User: Here are the two sequences to start from, a target and a nanobody.
Target, HTH-type transcriptional regulator/antitoxin HipB from Actinomycetes: MMHTARLRSPADIGTVLYEARVARGMSQVELAAQTDLPQSTISAVENGMSTIHLRRLLELARATGLTITASWEDDESADGEESADNAESAGATNQRGGDDATRG
Starting nanobody: DVQLVESGGGLVQPGGSLRLSCAASGDTSNIYSMGWYRQAPGKQRELVATIYDRGLEIYADSVKGRFTISRDNAKNTVYLQMNSLRPEDTAVYYCNARVQVRRGNFRQYWGQGTLVTVSS

This is the structural model for those sequences.
Amino acid sequence: MMHTARLRSPADIGTVLYEARVARGMSQVELAAQTDLPQSTISAVENGMSTIHLRRLLELARATGLTITASWEDDESADGEESADNAESAGATNQRGGDDATRG
Amino acid sequence: DVQLVESGGGLVQPGGSLRLSCAASGDTSNIYSMGWYRQAPGKQRELVATIYDRGLEIYADSVKGRFTISRDNAKNTVYLQMNSLRPEDTAVYYCNARVQVRRGNFRQYWGQGTLVTVSS
Repeated sequence: MMHTARLRSPADIGTVLYEARVARGMSQVELAAQTDLPQSTISAVENGMSTIHLRRLLELARATGLTITASWEDDESADGEESADNAESAGATNQRGGDDATRG
Repeated sequence: DVQLVESGGGLVQPGGSLRLSCAASGDTSNIYSMGWYRQAPGKQRELVATIYDRGLEIYADSVKGRFTISRDNAKNTVYLQMNSLRPEDTAVYYCNARVQVRRGNFRQYWGQGTLVTVSS
């Protein structure tokens, strides 16, 4: 299932990146391993870390009426998401209590 | 804890409009996002739209341009304006809130659901 969001700030970009990562069921550690970036870098980007170049790009887009949009797939689509975790034993796993693996 | 109460569902013709409301009560001070999911018979629950406390809006591609999410922070209420409704939009619509319990950690709350039927 496809999702879309309009990106107006570095914070928007970070939030959408977080949502895209969680939609694929990935932790920051897993994404760090896949991209060869430090986990701390991923965390900072997801929290809206910016550079002067990115800020200038966003300012220029705003001034010109250029719209920047993100799109991504969600693993929760009816085709790909039938999770046994909806039937979890309360005492057997702590999937939602991981260090930094929550959806938030 | 947070309680969510939806309203505004009903029966409507194709091409029509409905506006859903979801009022949050209880410990609402740490609400990070509120949104709408829907579940049609025989399908998994899917995201429709989410709005964040900073104003970012996320939409399912299938509803982009037809549905608009908005939030009244003074009332802790989120709205879903649904225009140009199609039979495919028939589902139970659930309000969802994510409440921050610590940095990077959220707890989700769900409403009871409100039925939207789009039929001739």
Where does the nanobody sit on the target?

Reply: Numbering runs sequentially along each chain. The nanobody's CDR2 lies along a target helix containing Ala11, Asp12, Thr15 and Glu19. Its Tyr52 packs on Thr15 and Glu19 and hydrogen-bonds to Glu19, Arg54 and Leu56 also meet this helix, and Ile58 packs on the target's Trp72. In CDR3, Arg98 forms a salt bridge with Glu19. Framework residues Glu46, Leu47, Asp61 and Lys64, together with Tyr59 in CDR2, line the target's first strand, Met1 to Thr4. The structures and every binding effect we discuss come from a structure prediction model's scoring of the interface, not from measurement.

User: Take Y52F + R54N + N105F first. What happens?

Reply: Tyr52 has the Glu19 contacts just described. Arg54 packs on the target's Ala11 and hydrogen-bonds to Thr15, while Asn105 only grazes Asp99. The triple mutant is predicted to bind worse than the starting design, which remains the running best. The model doesn't place the mutant confidently, so no new contacts can be read. Phe52 lacks tyrosine's hydroxyl and so its hydrogen bond, a plausible part of the loss, but three edits came together and the blame can't be divided.

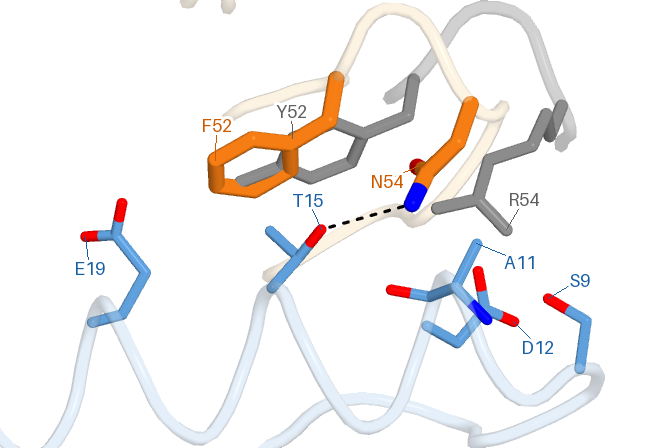
Close-up of Y52F + R54N, with the old side chains gray, the new ones orange, and the target's Ala11, Asp12, Thr15 and Glu19 among the residues in blue. The close-ups each come from a single predicted structure, whose polar contacts are dashed; a bond that most other predictions lack is treated as absent in the text.

User: And G104L + N105F, both in CDR3?

Reply: Gly104 has no steady contact with the target, and Asn105 just grazes Asp99. This mutant is predicted to bind about as well as the running best, so it isn't carried forward. The pose shifts: Leu104 lightly touches the target's Asn47, Thr102 and Arg103, and Phe105 packs on Gly97. The added bulk finds surface to touch, but apparently little that matters to the prediction.

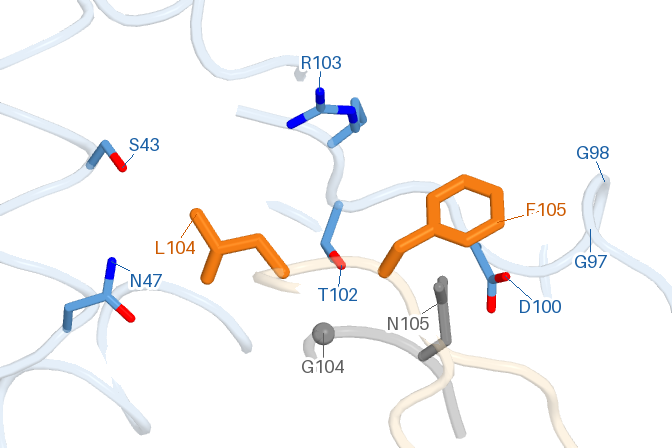
Close-up of G104L + N105F near the target's Asn47, Gly97, Thr102 and Arg103.

User: What about Y52F + R98Q + Q108N?

Reply: Tyr52 and Arg98 both engage the target's Glu19, one by packing and a hydrogen bond, the other by a salt bridge. Gln108 brushes Arg103. Together the edits are predicted to weaken binding, and the running best is unchanged. No trustworthy pose emerges for the mutant. Glutamine carries no charge, so it can't replace the salt bridge to Glu19; that probably hurts, though the effects of the three edits can't be separated.

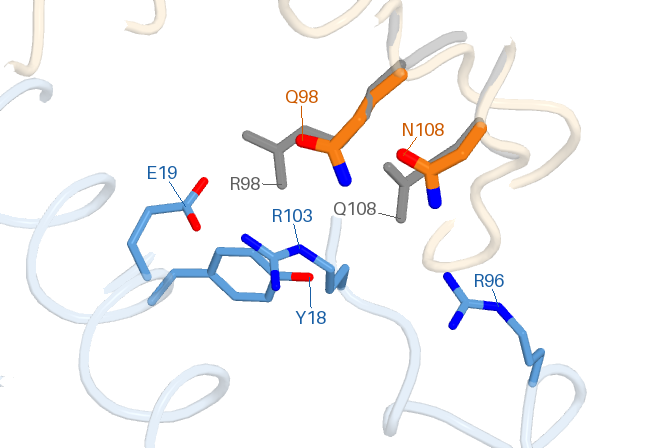
Close-up of R98Q + Q108N, laid onto the earlier pose, with the target's Tyr18, Glu19, Arg96 and Arg103.

User: Now a single edit, Y52Q?

Reply: It replaces the tyrosine that packs on the target's Thr15 and Glu19 and hydrogen-bonds to Glu19. The mutant is predicted to bind worse, so Tyr52 stays. The model gives no reliable placement for Gln52. Glutamine is polar but has no aromatic ring, which suggests that a polar group alone doesn't meet the need here.

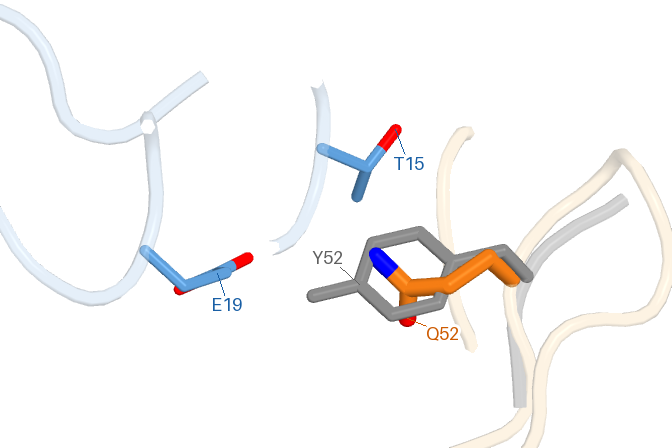
Close-up of Y52Q, laid onto the earlier pose, beside the target's Thr15 and Glu19.

User: How about G104T?

Reply: Gly104 makes no steady contact in the running best. G104T is predicted to leave binding essentially unchanged, and it isn't kept. The pose moves, and Thr104 only skims the target's Asp100. So slight a contact would fit so small an effect.

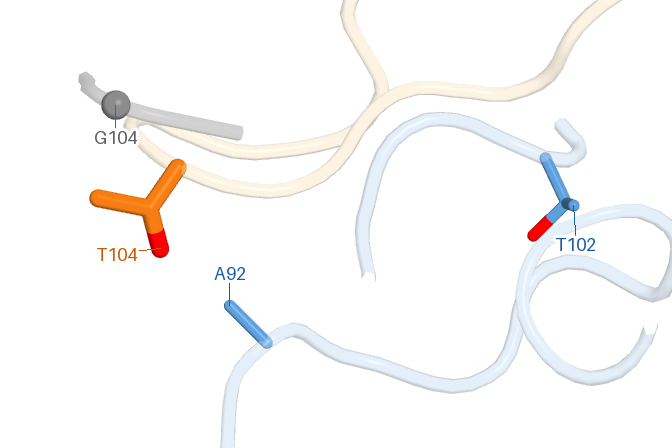
Close-up of G104T with the target's Ala92 and Thr102.

User: Next, Y32W + Y52R + F106I?

Reply: Tyr32, in CDR1, touches the target's Thr15 lightly. Tyr52 holds its place against Thr15 and Glu19, and Phe106 has no steady contact. The combination is predicted to diminish binding, leaving the running best as it was. The mutant's pose is too uncertain to show what replaces the old contacts. Losing the tyrosine at 52 may contribute, but this mutant can't isolate it.

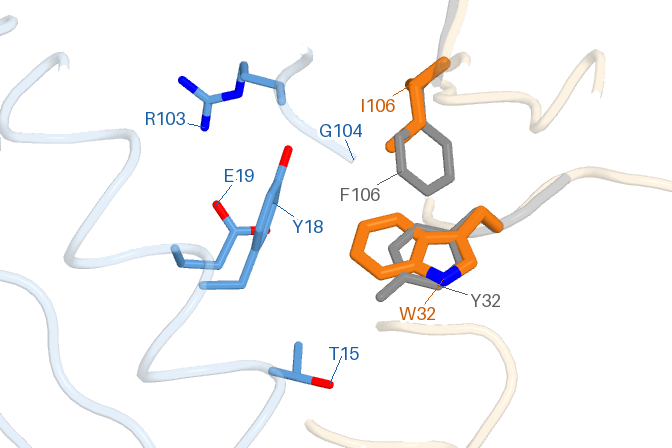
Close-up of Y32W + F106I, laid onto the earlier pose, with the target's Thr15, Tyr18, Glu19 and Arg103.

User: What does L56R + N105S do?

Reply: Leu56 packs on the target's Asp12 and Thr15, and Asn105 grazes Asp99. The double mutant is predicted to bind worse and is set aside. Its pose is not well determined. Arg56 would put a charged chain where a greasy one packs, a likely cost even with Asp12 nearby, though N105S came along with it.

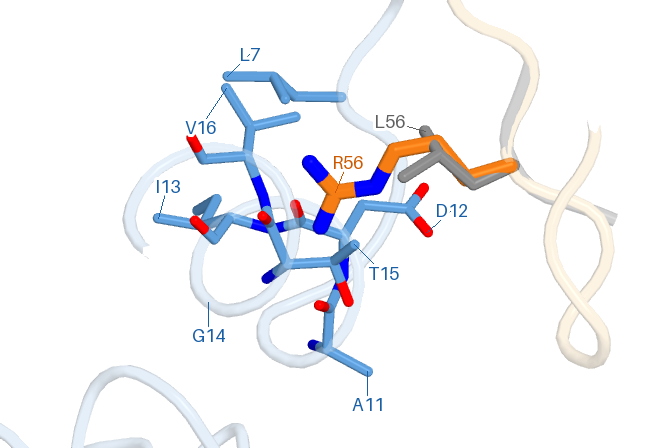
Close-up of L56R, laid onto the earlier pose, with the target's Ala11, Asp12, Thr15 and Val16.

User: And L56Y + Y59R + R102L?

Reply: Here Leu56 again covers Asp12 and Thr15, Tyr59 pairs backbone to backbone with the target's Thr4, and Arg102 has no steady contact. The triple mutant is predicted to weaken binding, so nothing carries over. Without a confident pose, the contacts don't explain which edit matters. Tyr56 is larger than leucine and may fit less well.

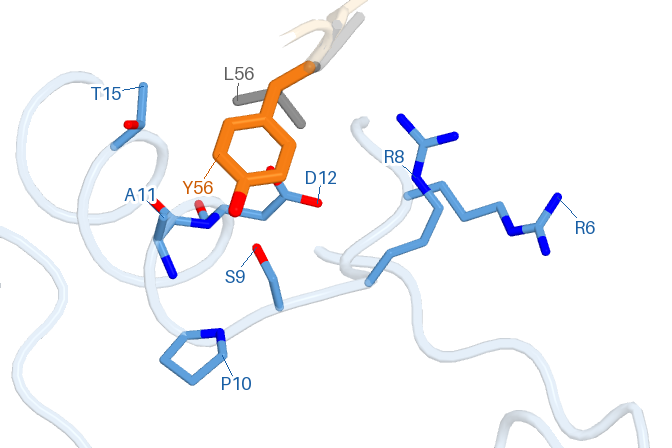
Close-up of L56Y, laid onto the earlier pose, with the target's Arg8, Ala11, Asp12 and Thr15.

User: Does Y52R on its own behave differently?

Reply: Tyr52 is the residue that packs on Thr15 and Glu19 and hydrogen-bonds to Glu19. With arginine there instead, the mutant is predicted to bind worse, and the running best stands. The model can't settle Arg52 confidently. A positive charge ought to suit the target's Glu19, so charge alone seems not to make up for the lost aromatic ring.

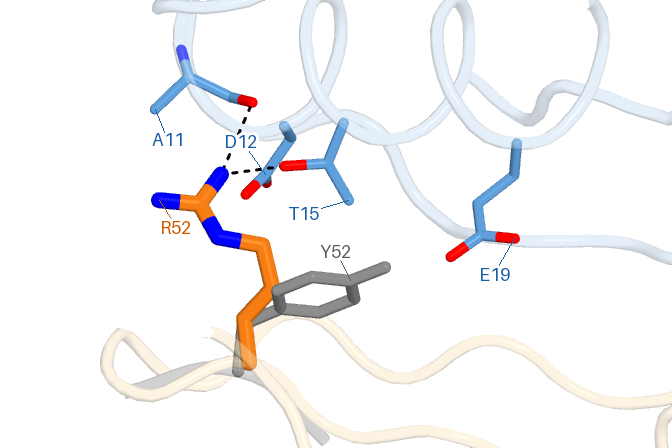
Close-up of Y52R with the target's Ala11, Asp12, Thr15 and Glu19.

User: Let's move to I58V + Q108K.

Reply: Ile58 packs on the target's Trp72, and Gln108 lightly touches Arg103. This mutant is predicted to strengthen binding and becomes the running best, so both edits are carried forward. Val58 still packs on Trp72. The pose shifts, and Lys108 now packs on the target's Glu81 and Glu82, where its positive charge suits two acidic side chains. That is a likely source of the gain, although the two edits weren't tested apart.

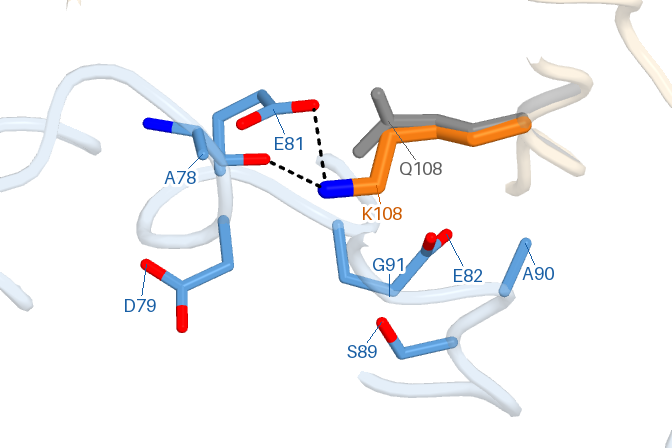
Close-up of Q108K, with the old binder laid onto the new pose, near the target's Asp79, Glu81, Glu82 and Ala90.

User: From there, V58W + Y59L + R107K?

Reply: Val58 packs on Trp72, Tyr59 makes its backbone pairing with Thr4, and Arg107 brushes the target's Glu88 and Asp99. The mutant is predicted to bind far worse, so the running best keeps all three original residues. No dependable pose is available. Tryptophan is much bulkier than valine and may crowd the contact with Trp72, but the edits can't be told apart.

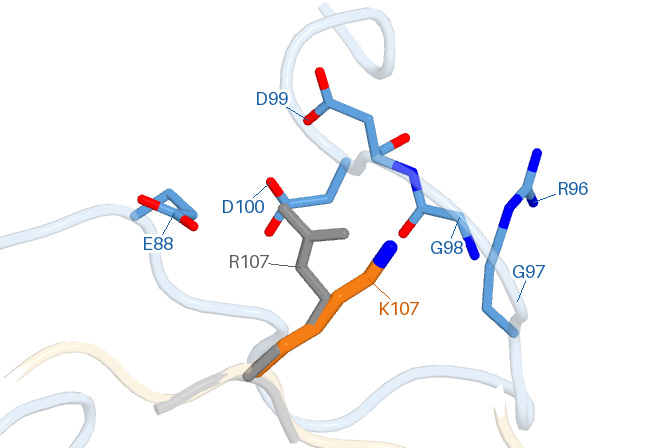
Close-up of R107K, laid onto the earlier pose, with the target's Glu88, Arg96, Asp99 and Asp100.

User: What about Y52S in this design?

Reply: Tyr52 still packs on Thr15 and Glu19 and hydrogen-bonds to Glu19. Serine in its place is predicted to weaken binding greatly, and the edit is dropped. The mutant's placement isn't confident. Serine keeps a hydroxyl but is small and has no ring, so the loss probably reflects missing packing.

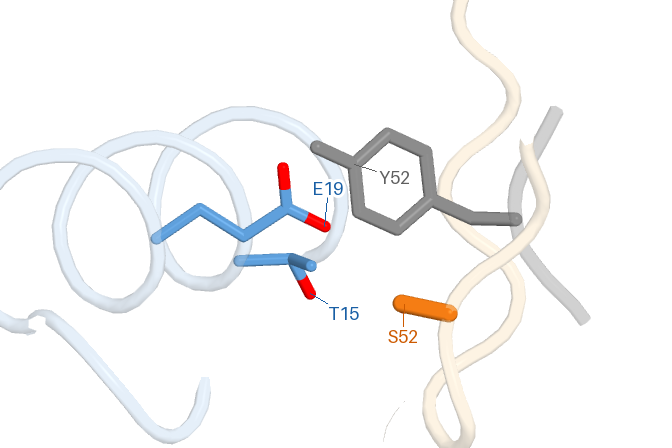
Close-up of Y52S beside the target's Thr15 and Glu19.

User: And R54H, alone?

Reply: In the running best, Arg54 packs on the target's Ala11, without the hydrogen bond to Thr15 seen at the start. R54H is predicted to boost binding by a large margin and becomes the new running best. The pose shifts, and His54 packs on both Ala11 and Thr15 and hydrogen-bonds to Thr15. Histidine's compact, polar ring probably lets it do both jobs at once.

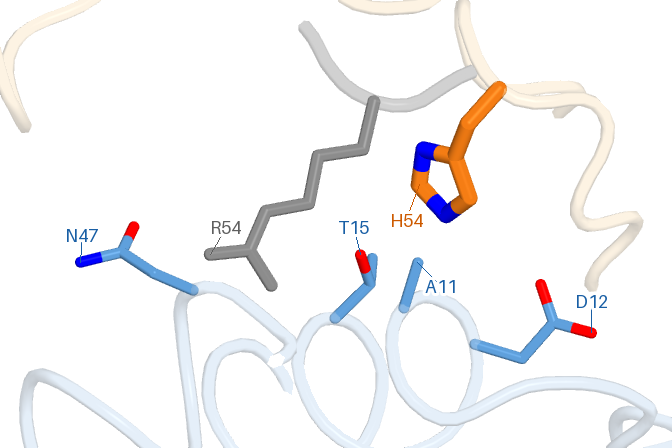
Close-up of R54H with the target's Ala11, Asp12, Thr15 and Asn47.

User: Now R98G?

Reply: Arg98 forms the salt bridge with the target's Glu19. Removing its side chain is predicted to diminish binding severely, so Arg98 is retained. Gly98 has no steady contact, the pose shifts, and Tyr52 also loses its packing on Glu19. The likely reason is the lost charge pairing, made worse by the disturbance next to it.

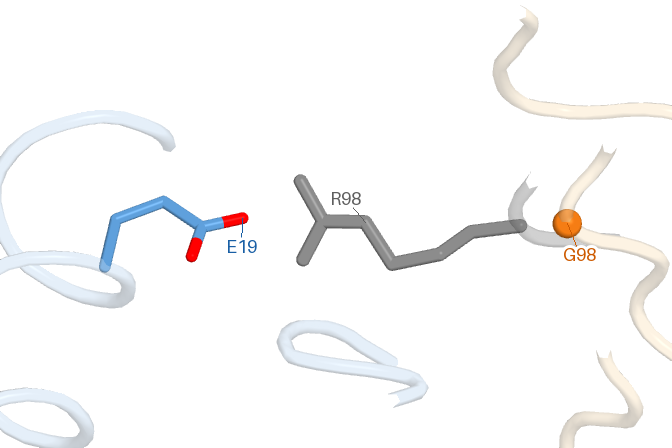
Close-up of R98G beside the target's Glu19.

User: Back to position 104: what does G104M do?

Reply: Gly104 still has no steady contact. With methionine the design is predicted to bind about equally well, and the running best doesn't change. The pose moves, yet Met104 finds no steady partner either, which fits the flat result. Being long and greasy seems not to be enough here.

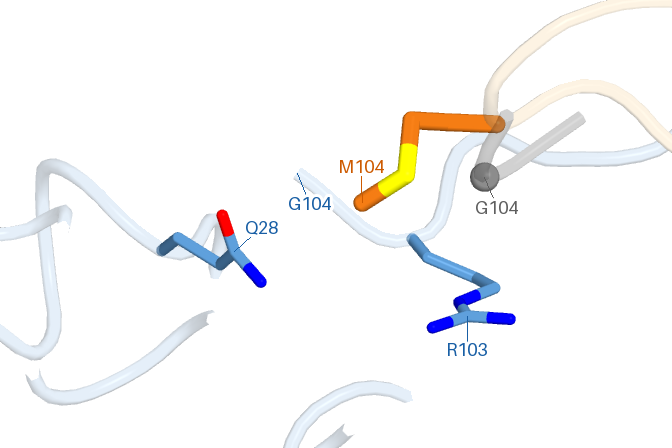
Close-up of G104M, with the old binder laid onto the new pose, near the target's Gln28, Arg103 and Gly104.

User: Its neighbor, N105V?

Reply: Asn105 has no steady contact in the running best. The edit is predicted to make no real difference to binding, and it isn't carried forward. After a shift in pose, Val105 merely grazes the target's Ala84, probably too little to count.

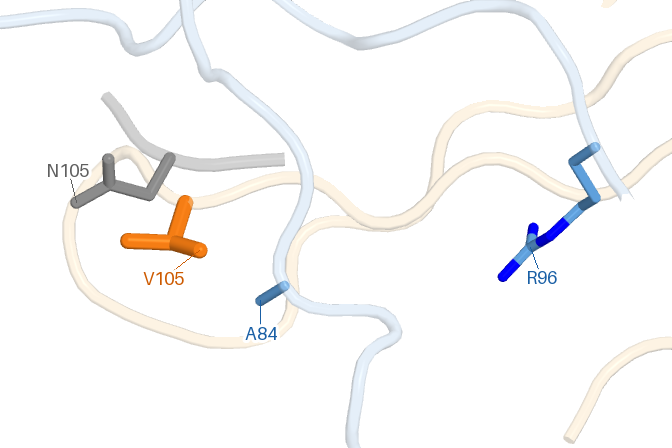
Close-up of N105V with the target's Ala84 and Arg96.

User: And G104A?

Reply: This adds only a methyl group to a residue with no steady contact. The mutant is predicted to bind as well as the running best, no better, and glycine stays. The pose shifts but Ala104 gains no lasting contact; so small a side chain probably offers little to hold on with.

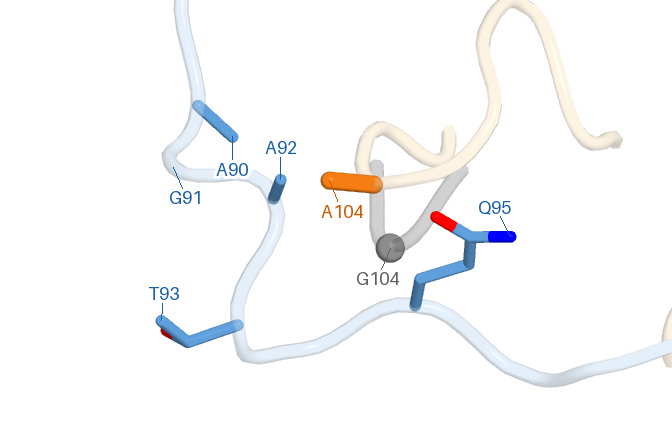
Close-up of G104A, with the old binder laid onto the new pose, near the target's Ala90, Ala92, Thr93 and Gln95.

User: Try S33N + Q100A + G104H.

Reply: None of the three old residues, Ser33 in CDR1 or Gln100 and Gly104 in CDR3, has a steady contact. Together the edits are predicted to strengthen binding, and all three join the running best. The pose shifts, His104 packs on the target's Tyr18, and the binder's Arg103 now packs on Asn47. Asn33 and Ala100 touch nothing steadily. One aromatic ring against another is a likely part of the gain, but the edits weren't separated.

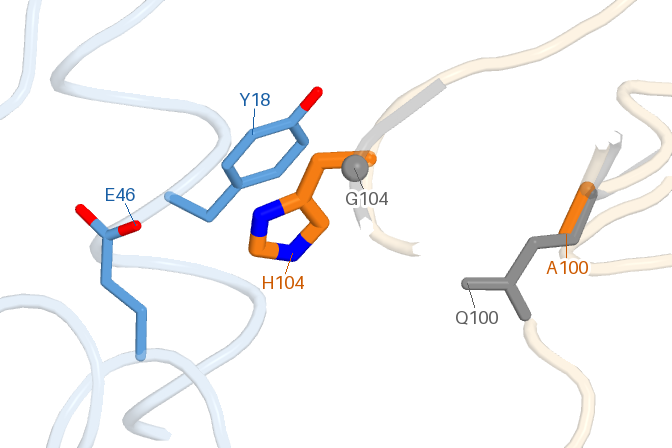
Close-up of Q100A + G104H, with the old binder laid onto the new pose, near the target's Tyr18 and Glu46.

User: And Y59S?

Reply: Tyr59 pairs with the target's Thr4 through its backbone. Serine there is predicted to leave binding much the same, so the running best keeps tyrosine. Ser59 makes the same backbone pairing despite a shifted pose, which suggests that the tyrosine side chain contributes little.

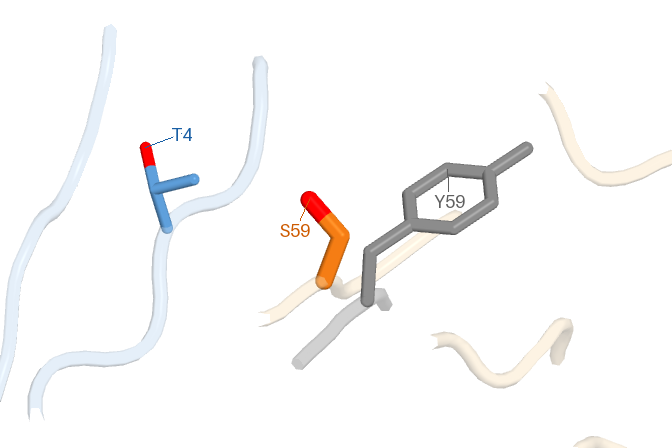
Close-up of Y59S beside the target's Thr4.

User: So which design comes out best overall?

Reply: The one carrying S33N + R54H + I58V + Q100A + G104H + Q108K. It is predicted to bind far better than the starting design, with a confidently modelled interface. Lys108 now forms a salt bridge with the target's Glu82, Arg103 adds a hydrogen bond to Asn47, and Phe106 joins His104 on Tyr18.
Final nanobody: DVQLVESGGGLVQPGGSLRLSCAASGDTSNIYNMGWYRQAPGKQRELVATIYDHGLEVYADSVKGRFTISRDNAKNTVYLQMNSLRPEDTAVYYCNARVAVRRHNFRKYWGQGTLVTVSS

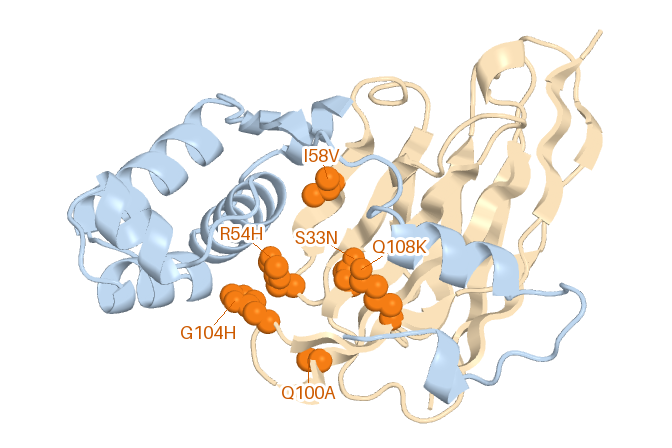
The whole final complex, with the target pale blue, the binder pale orange, and the side chains that differ from the start shown as orange spheres.

User: What does this target want from a binder, then?

Reply: The predictions favor an anchor on the target's Glu19 made of two parts. Position 52 wants tyrosine: glutamine, arginine and serine each fail alone, and phenylalanine appears only in losing combinations, so ring and hydroxyl both seem useful. Position 98 wants arginine for its charge; glycine is very costly, and glutamine fares badly in company.

Along the same helix, position 54 favors histidine, which reaches both Ala11 and Thr15. Position 56 seems to want leucine, since arginine and tyrosine both appear in weaker mutants, though never alone. Against Trp72, a modest greasy residue such as valine or isoleucine looks suitable at 58, while tryptophan is a doubtful choice.

At the edge, a positive charge at 108 suits the target's acidic Glu81 and Glu82. At 104, alanine, threonine and methionine change nothing by themselves, and histidine came with a gain but also with two other edits. Position 105 tolerates valine without benefit. At 59, the backbone pairing with Thr4 matters more than the side chain, as serine shows. The framework contacts with Met1 to Thr4 persist in the final design but were never varied, so their worth is untested.

The things to avoid, as far as these predictions go, are giving up the ring at 52 or the charge at 98, and expecting extra bulk in CDR3 to help unless it finds a real partner.